Substitutions in a minibinder against bacterial CheW

Target, the chemotaxis protein CheW: MGMKDIIMFEIDEERYGFPIDFVREVVEVPKIMPVPETPDFLLGIINLRGEILAVIDTKMRLGLSKTQVDDMSKLIIVESDEHKAGFLVRKLPSVIHIDEEKIVDENFSLSPKVDAKYIAGVVEEEFLVILRPEKLLSVNVD

Starting binder, 66 residues: NEEEKEKLYREIEEYMQEIAERGGGSSSGSYAYKFFIKLLKKSRIPKKILEEIIEELKEILEEQEQ

Predicted starting complex, target first:
Amino acid sequence: MGMKDIIMFEIDEERYGFPIDFVREVVEVPKIMPVPETPDFLLGIINLRGEILAVIDTKMRLGLSKTQVDDMSKLIIVESDEHKAGFLVRKLPSVIHIDEEKIVDENFSLSPKVDAKYIAGVVEEEFLVILRPEKLLSVNVD
Amino acid sequence: NEEEKEKLYREIEEYMQEIAERGGGSSSGSYAYKFFIKLLKKSRIPKKILEEIIEELKEILEEQEQ
């Protein structure tokens, strides 16, 4: 049995996280170039040391209300398969170390506000919802 | 008109790849354009906006050359 490292952040006082294996870095939010007429969760694009990345409002991507970008905002750079983007969060996220045995991936006791398709599992004693980055970076064009 | 937009999407991809190559030296290491392009296509972004994105990317590339 092993430990799983989760990058944890809060949305409306609820705990969410990405498995650390999908996270490349956490940075201050560079200037965002907005792109009109895109989905509301796409805040725009940034230039991160020569790499142009889409910036996603994490809260809106999960189906919740819009986040305002401010000086408390941080950007979690997430990569899964062949997709990479920045996920906007409020406040510096932290690493939490979770015993894998405590992760429940079916029949959740918690009733998270987030669609189950985005949820990899929950840790009930931590009130933590572990997200699926590959689903958050998935876009059906057709 | 959709043929013209497809050309513009490809041009955006090429600029994003070139910017990444100049900044990191490896085109195989950046997947940022794939997600972004899919979002642009799903949103049916007007041709004019796609052209504006291209102009912004050109400016970024020009700044990298300095």

The site on CheW is a hydrophobic patch that includes Val35, Phe41, Leu42, Ile45, Ile52, Leu53, Ala54, Leu137 and Val139. Acidic loops flank it, one carrying Glu37 and another running from Glu79 to His83. The binder lays its second helix across the patch, with the first and third helices meeting near the target's Ile52. All structures and outcomes here come from computation, and no affinity has been measured.

1. The first variant combines K34D and F35L in helix 2. The binder's Lys34 forms a salt bridge with the target's Glu82, while Phe35 nestles among Ala54, Ile56, His83, Ala85, Leu137 and Val139. Basically, the pair pushes predicted binding sharply downward, and the starting design stays. The variant cannot be placed reliably on the target, so its contacts are unknown. Aspartate could repel Glu82 and leucine could underfill the pocket, but their effects cannot be separated.

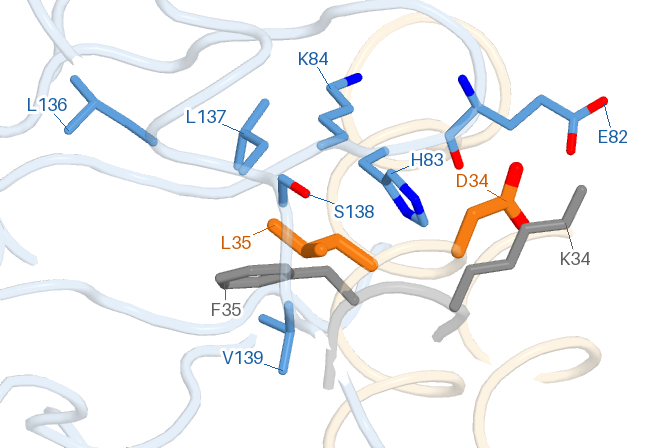
F35L and K34D laid onto the earlier design's pose near the target's Glu82, His83, Leu137 and Val139, with old side chains gray, new ones orange and target residues blue. Each close-up shows one of several predicted models, with close polar atoms joined by dashes; only those that persist from model to model count as bonds in the text.

2. Next come Y31K and S43A, also in helix 2. Tyr31 rests against the target's Glu82 and His83, and Ser43 just grazes Glu37, Thr38 and Pro39. Following these substitutions, the modelled complex is more stable, and both are carried forward. Lys31 lies along the acidic loop, forming a salt bridge with Glu79, a hydrogen bond to the Ser80 backbone and a backbone-to-backbone bond with Lys84. Ala43 settles against Pro39, while the binder's Phe36 loses Leu42. Charge complementarity is an attractive explanation, though alanine may contribute too.

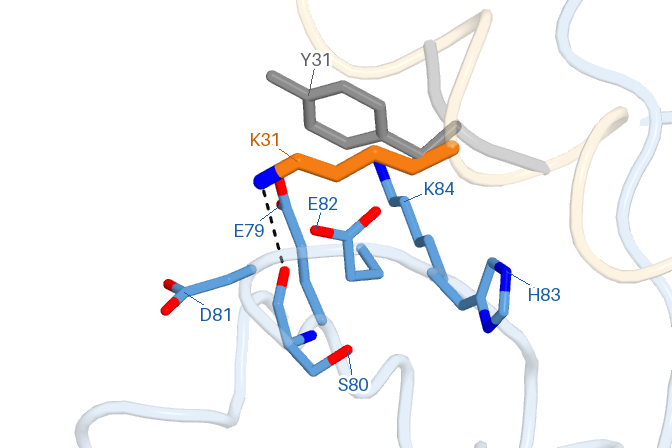
Y31K beside the target's Glu79 through Lys84.

3. K48R and E56Y alter helix 3, where Lys48 has no lasting partner and Glu56 touches the target's Met33. It seems from the prediction that this variant binds more strongly than the running best, and it takes over. Arg48 forms a salt bridge with Glu37, and Tyr56 covers both Met33 and the target's Ile45. The binder's Ile60 gains Asn47 as its Ile53 loosens from Val35. Either the new charge pair or the ring over hydrophobic surface could account for the gain.

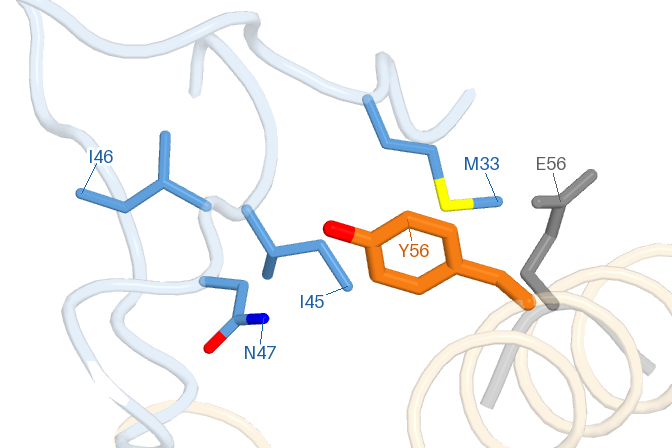
E56Y with the target's Met33, Ile45, Ile46 and Asn47.

4. I45V trims the binder's own Ile45, a loop residue leaning on the target's Glu37 and Thr38. Following I45V, the target is expected to be bound better than by the running best, so valine is kept. Val45 only skims those two residues, and the binder's Lys38 picks up Val141. The contacts offer no clear explanation, although a smaller side chain might let the loop sit more comfortably.

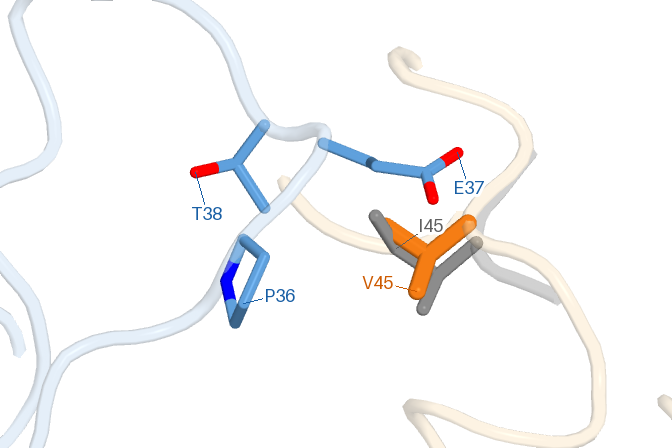
I45V next to the target's Pro36, Glu37 and Thr38.

5. I53V shortens a helix 3 residue that makes only glancing contact with the target's Met33 and Val35. Against the target, I53V makes for an essentially unchanged binder in the prediction, and it is not adopted. Val53 does meet Val35 more firmly, so a new contact need not bring a benefit.

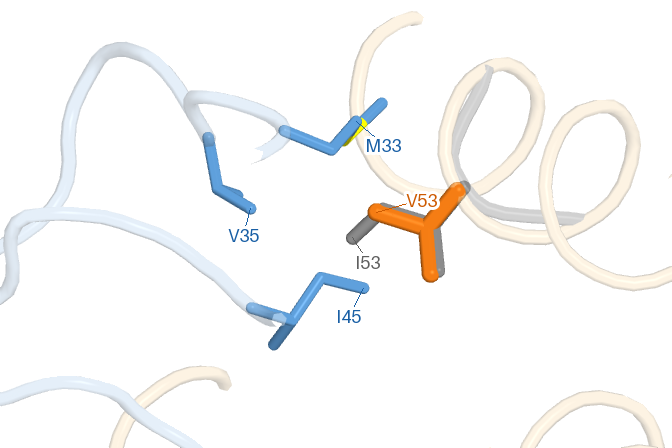
I53V facing the target's Met33, Val35 and Ile45.

6. G23Q adds a side chain in helix 1, where Gly23 hardly reaches the target's Arg49. Basically, G23Q pushes computed binding nowhere, and glycine stays. Gln23 lies against Arg49 and Gly50, but this rim contact may be too exposed to be worth much.

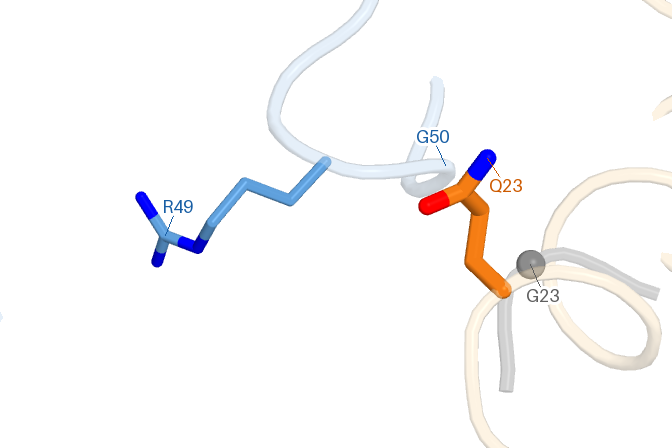
G23Q near the target's Arg49 and Gly50.

7. This variant pairs K31L with I49W. Lys31 holds the target's Glu79 to Lys84 stretch through its salt bridge and hydrogen bonds, and Ile49 in helix 3 touches Pro36. Following the pair, the predicted complex is less stable, and both are dropped. Leu31 still meets Glu79 and Glu82 but makes none of the polar bonds, while Trp49 reaches only the same Pro36. The lost lysine network is the likelier cause, though tryptophan's bulk may also cost something.

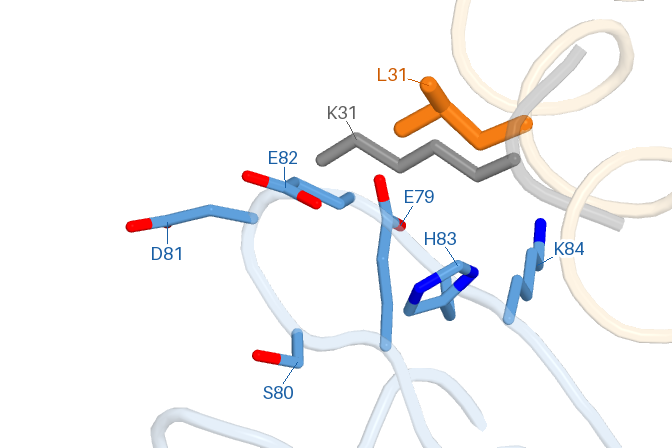
K31L against the target's loop from Glu79 to Lys84.

8. A32I and F36H change the face of helix 2 that covers the patch. Ala32 sits on the target's Leu53, and Phe36 on its Val35, Leu42 and Ile45. This variant seems, as modelled, to bind far less strongly than the running best, and it is discarded. Ile32 finds no consistent partner, His36 touches only Ala54, and the binder's Lys31 loses part of its hold on the acidic loop. Isoleucine may crowd a tight spot, and polar histidine is probably a poor match for those hydrophobic side chains.

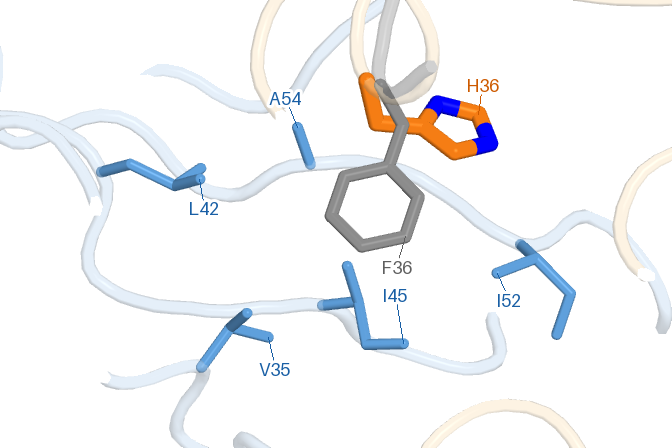
F36H among the target's Val35, Leu42, Ile45, Ile52 and Ala54.

9. G29A adds a methyl group near the start of helix 2, where Gly29 brushes the target's Glu51. Following G29A, the target is predicted to be bound better than by the running best, and alanine is carried forward. Ala29 rests on Glu51, and the binder's Ser28 gains a hydrogen bond to Lys84, although its Lys38 lets go of Val141. Alanine favors a helix more than glycine does, so it may steady this segment as well as add contact.

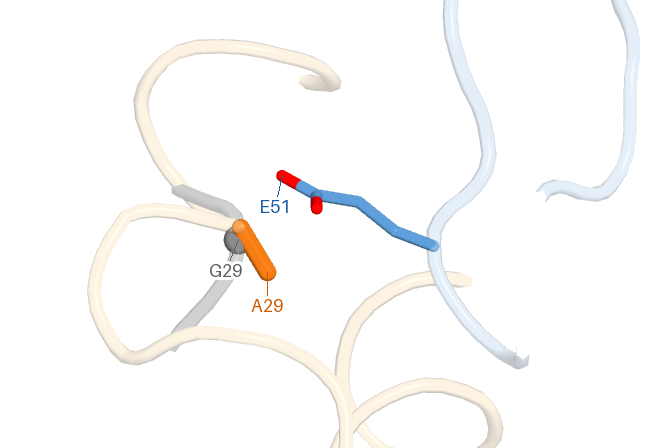
G29A beside the target's Glu51.

10. G25L is tried together with I53V. Gly25, in the loop before helix 2, makes no regular contact, and Ile53 skims the target's Met33, Val35 and Ile45. Against the target, the pair makes for a binder of about the same predicted strength, and neither is kept. Leu25 reaches Glu51 and Val53 meets Val35, but the binder's Ala32 slips off Leu53. Small gains and losses may cancel.

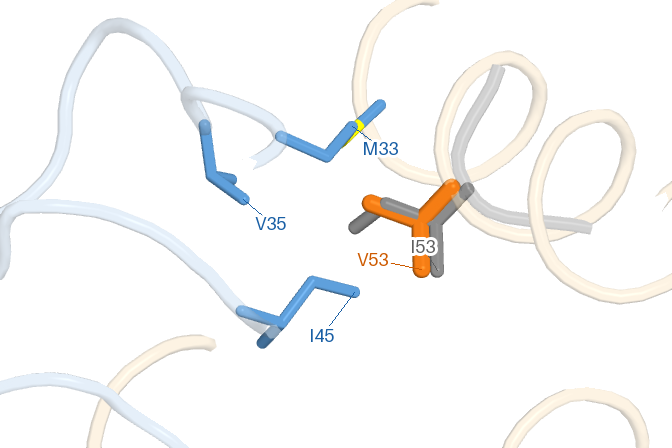
I53V with the target's Met33, Val35 and Ile45.

11. S28E and Y56M replace the loop serine that hydrogen bonds to the target's Lys84 and the tyrosine covering its Met33 and Ile45. Basically, these two push predicted binding downward, so the running best stands. Glu28 forms no bridge to Lys84 and merely grazes Glu51, a like charge. Met56 keeps both of tyrosine's partners, while the binder's Ile60 shifts from Asn47 to Met33. The missing hydrogen bond and the missing ring are both plausible causes.

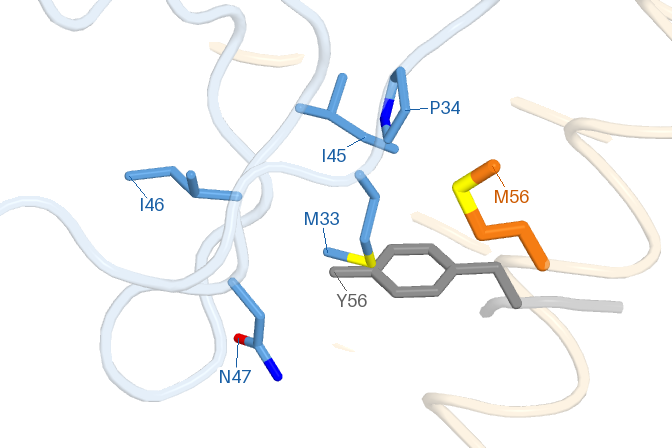
Y56M near the target's Met33, Pro34, Ile45 and Asn47.

12. K34R keeps a positive charge at position 34, where the lysine by now has only faint contact with the target's His83. Following K34R, the computed complex is about equally stable, and lysine stays. Arg34 brushes Glu82 and His83 without forming a salt bridge, while the binder's Ala32 and Phe36 lose Leu53 and Leu42, respectively. This position appears peripheral in the current design.

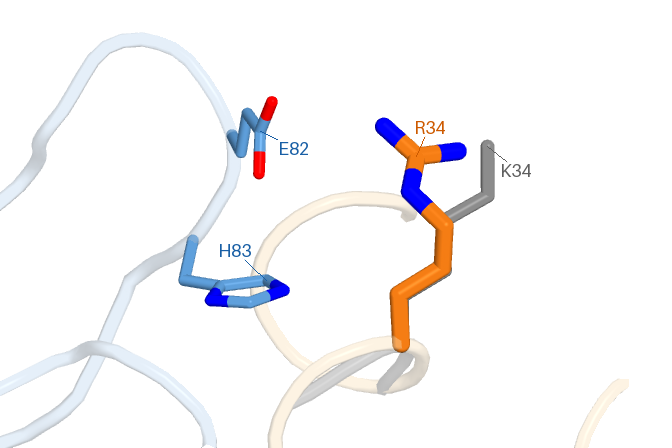
K34R next to the target's Glu82 and His83.

13. I19V and K42R are both conservative substitutions. Ile19 in helix 1 contacts the target's Gly50 and Ile52, while Lys42 in helix 2 lies on Val139, hydrogen bonds to its backbone and pairs with Asp142. The variant appears in the model to bind about as strongly as the running best, which is retained. Val19 keeps both contacts, Arg42 keeps only the nonpolar one, and the backbone of the binder's Ser26 gains a bond to Glu51. Perhaps that compensates, or the exposed lysine bonds contribute little.

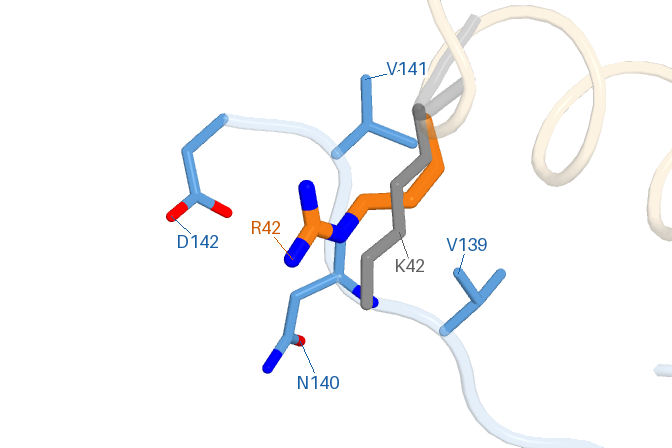
K42R alongside the target's Val139 through Asp142.

14. K31Y restores the original tyrosine in place of the lysine bonded to the target's acidic loop, and Y56I removes the ring from its Met33 and Ile45. Following both, the target is expected to be bound far worse than by the running best, and they are set aside. Tyr31 keeps the backbone bond with Lys84 but loses the Glu79 bridge and the bonds to Ser80 and Asp81. Ile56 scarcely reaches Met33, and the binder's Phe36 loses Val35 and Leu42. Its Lys34 regains the Glu82 bridge, apparently too little to offset weakening on both sides of the patch.

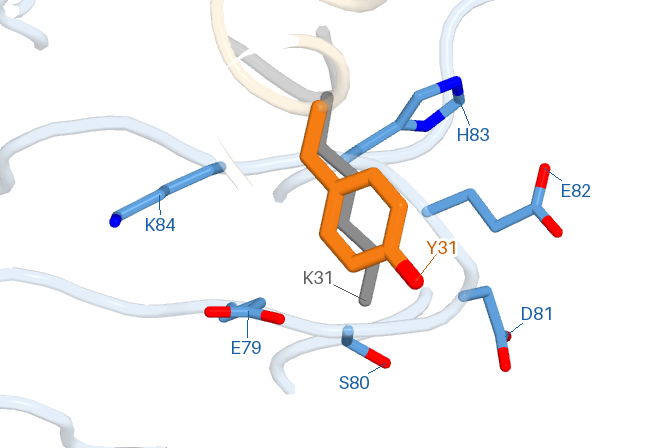
K31Y along the target's Glu79 through Lys84.

15. G23F and I53F put rings at two lightly engaged positions, Gly23 by the target's Arg49 and Ile53 by its Met33, Val35 and Ile45. Against the target, this makes for a worse predicted binder, and neither is adopted. Phe23 meets Gly50 and Phe53 meets the target's Ile45. However, the binder's Ile19 loses Ile52, its Ala20 loses a backbone bond with Gly50, and its Lys38 trades Val139 for Val141. The added bulk may be nudging the helices out of place.

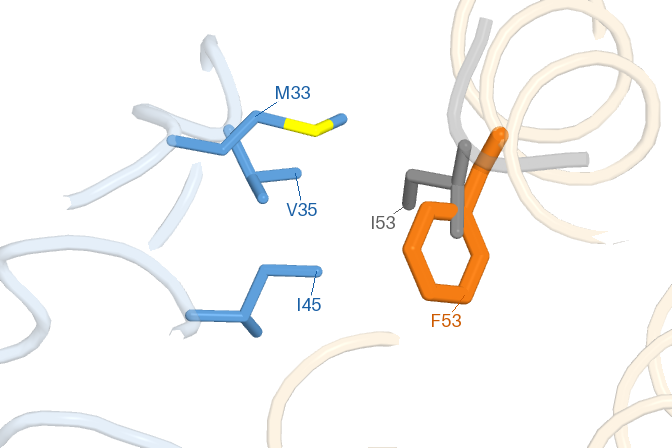
I53F facing the target's Met33, Val35 and Ile45.

16. K38E reverses the charge of a helix 2 residue lying against the target's His83 and Val139. Basically, K38E leaves predicted binding where it is, and lysine remains. Glu38 hydrogen bonds to His83 and still touches Val139, while the binder's Ala32 gains Lys84. With two largely uncharged partners, reach probably matters more here than charge.

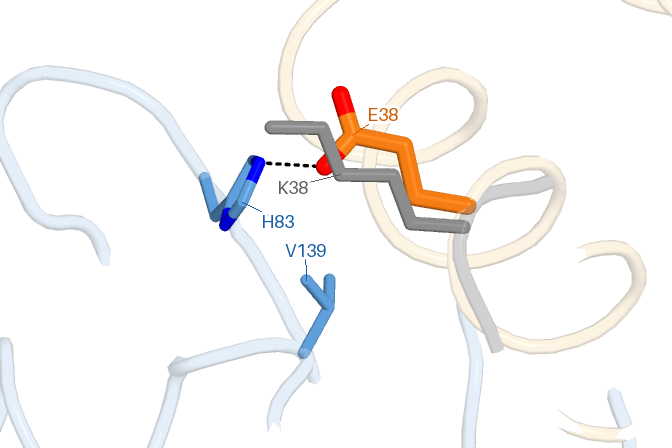
K38E with the target's His83 and Val139.

17. K31F and A32K take the lysine off the target's acidic loop and install one next door, where alanine sits on Leu53. Following the pair, the modelled complex is much less stable, and the running best is kept. Phe31 makes only slight contact with Glu82, Lys32 grazes Glu79, Glu82 and Lys84, and the binder's Ser28 loses its hydrogen bond. The Lys34 bridge to Glu82 returns without rescuing the variant. The charge seemingly needs precise placement, and position 32 may lack room for it.

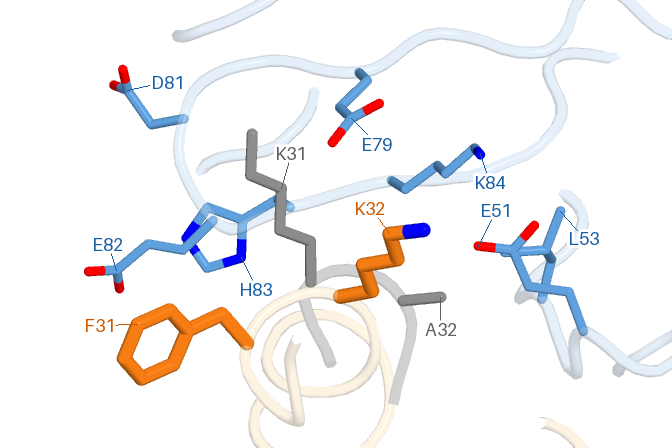
K31F and A32K near the target's Leu53, Glu79, Glu82 and Lys84.

18. A32V and Y56K change the alanine on the target's Leu53 and the tyrosine on its Met33 and Ile45. The prediction suggests that this variant binds much less strongly than the running best, so it is dropped. Neither new residue holds a contact, and the binder also loses the Ser28 bond to Lys84 and the Lys31 bridge to Glu79. As with isoleucine, a branched residue at 32 may disturb its neighbors, while lysine is ill suited to the hydrophobic surface under 56.

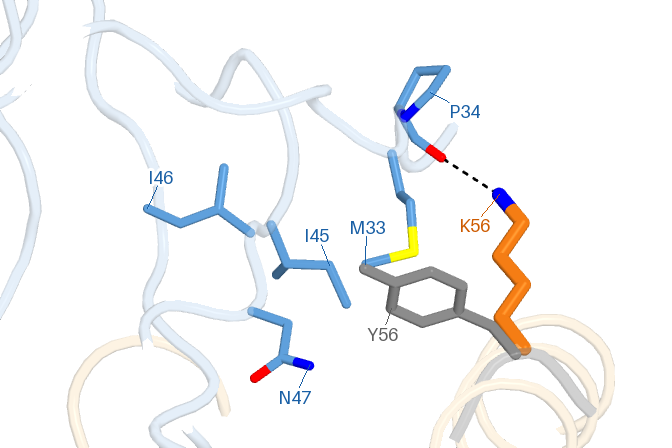
Y56K near the target's Met33, Pro34, Ile45 and Asn47.

The overall best is variant 9, carrying G29A, Y31K, S43A, I45V, K48R and E56Y. Its interface is confidently modelled, and it is predicted to bind far better than the start.

Its sequence: NEEEKEKLYREIEEYMQEIAERGGGSSSASKAYKFFIKLLKKARVPKRILEEIIEYLKEILEEQEQ

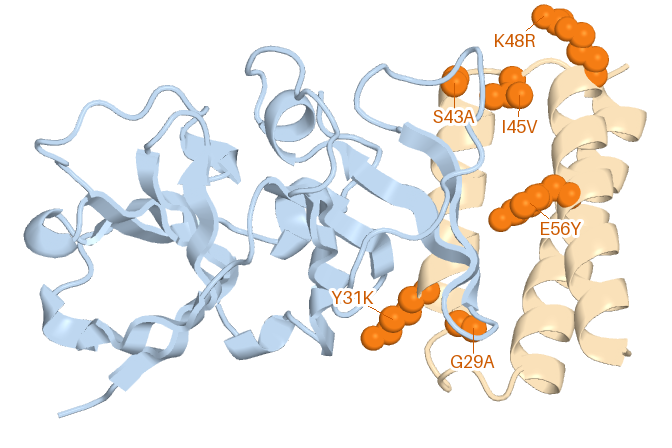
The whole final complex, with the target pale blue, the binder pale orange and side chains that differ from the start as orange spheres.

So what does CheW want? The predictions favor a hydrophobic center on helix 2, with the binder's Phe35, Phe36 and Leu39 covering the patch and a small Ala32 over the target's Leu53. The binder's Met16, Ile19 and Leu57 surround the target's Ile52. At the edges, the favored design has Lys31 reaching into the Glu79 loop, Arg48 paired with Glu37, and Tyr56 across the target's Met33 and Ile45. Those three arrive in paired substitutions, so their individual shares are uncertain. Only Ala29 and Val45 improve predicted binding when tested alone.

The predictions disfavor variants that give up the lysine at 31 or the tyrosine at 56, enlarge 32, or replace either central phenylalanine, though each of these is seen only alongside a second substitution. Rings at 23 and 53 together also fare worse. Glutamine at 23, arginine at 34, glutamate at 38 and valine at 53 are tolerated without a predicted gain.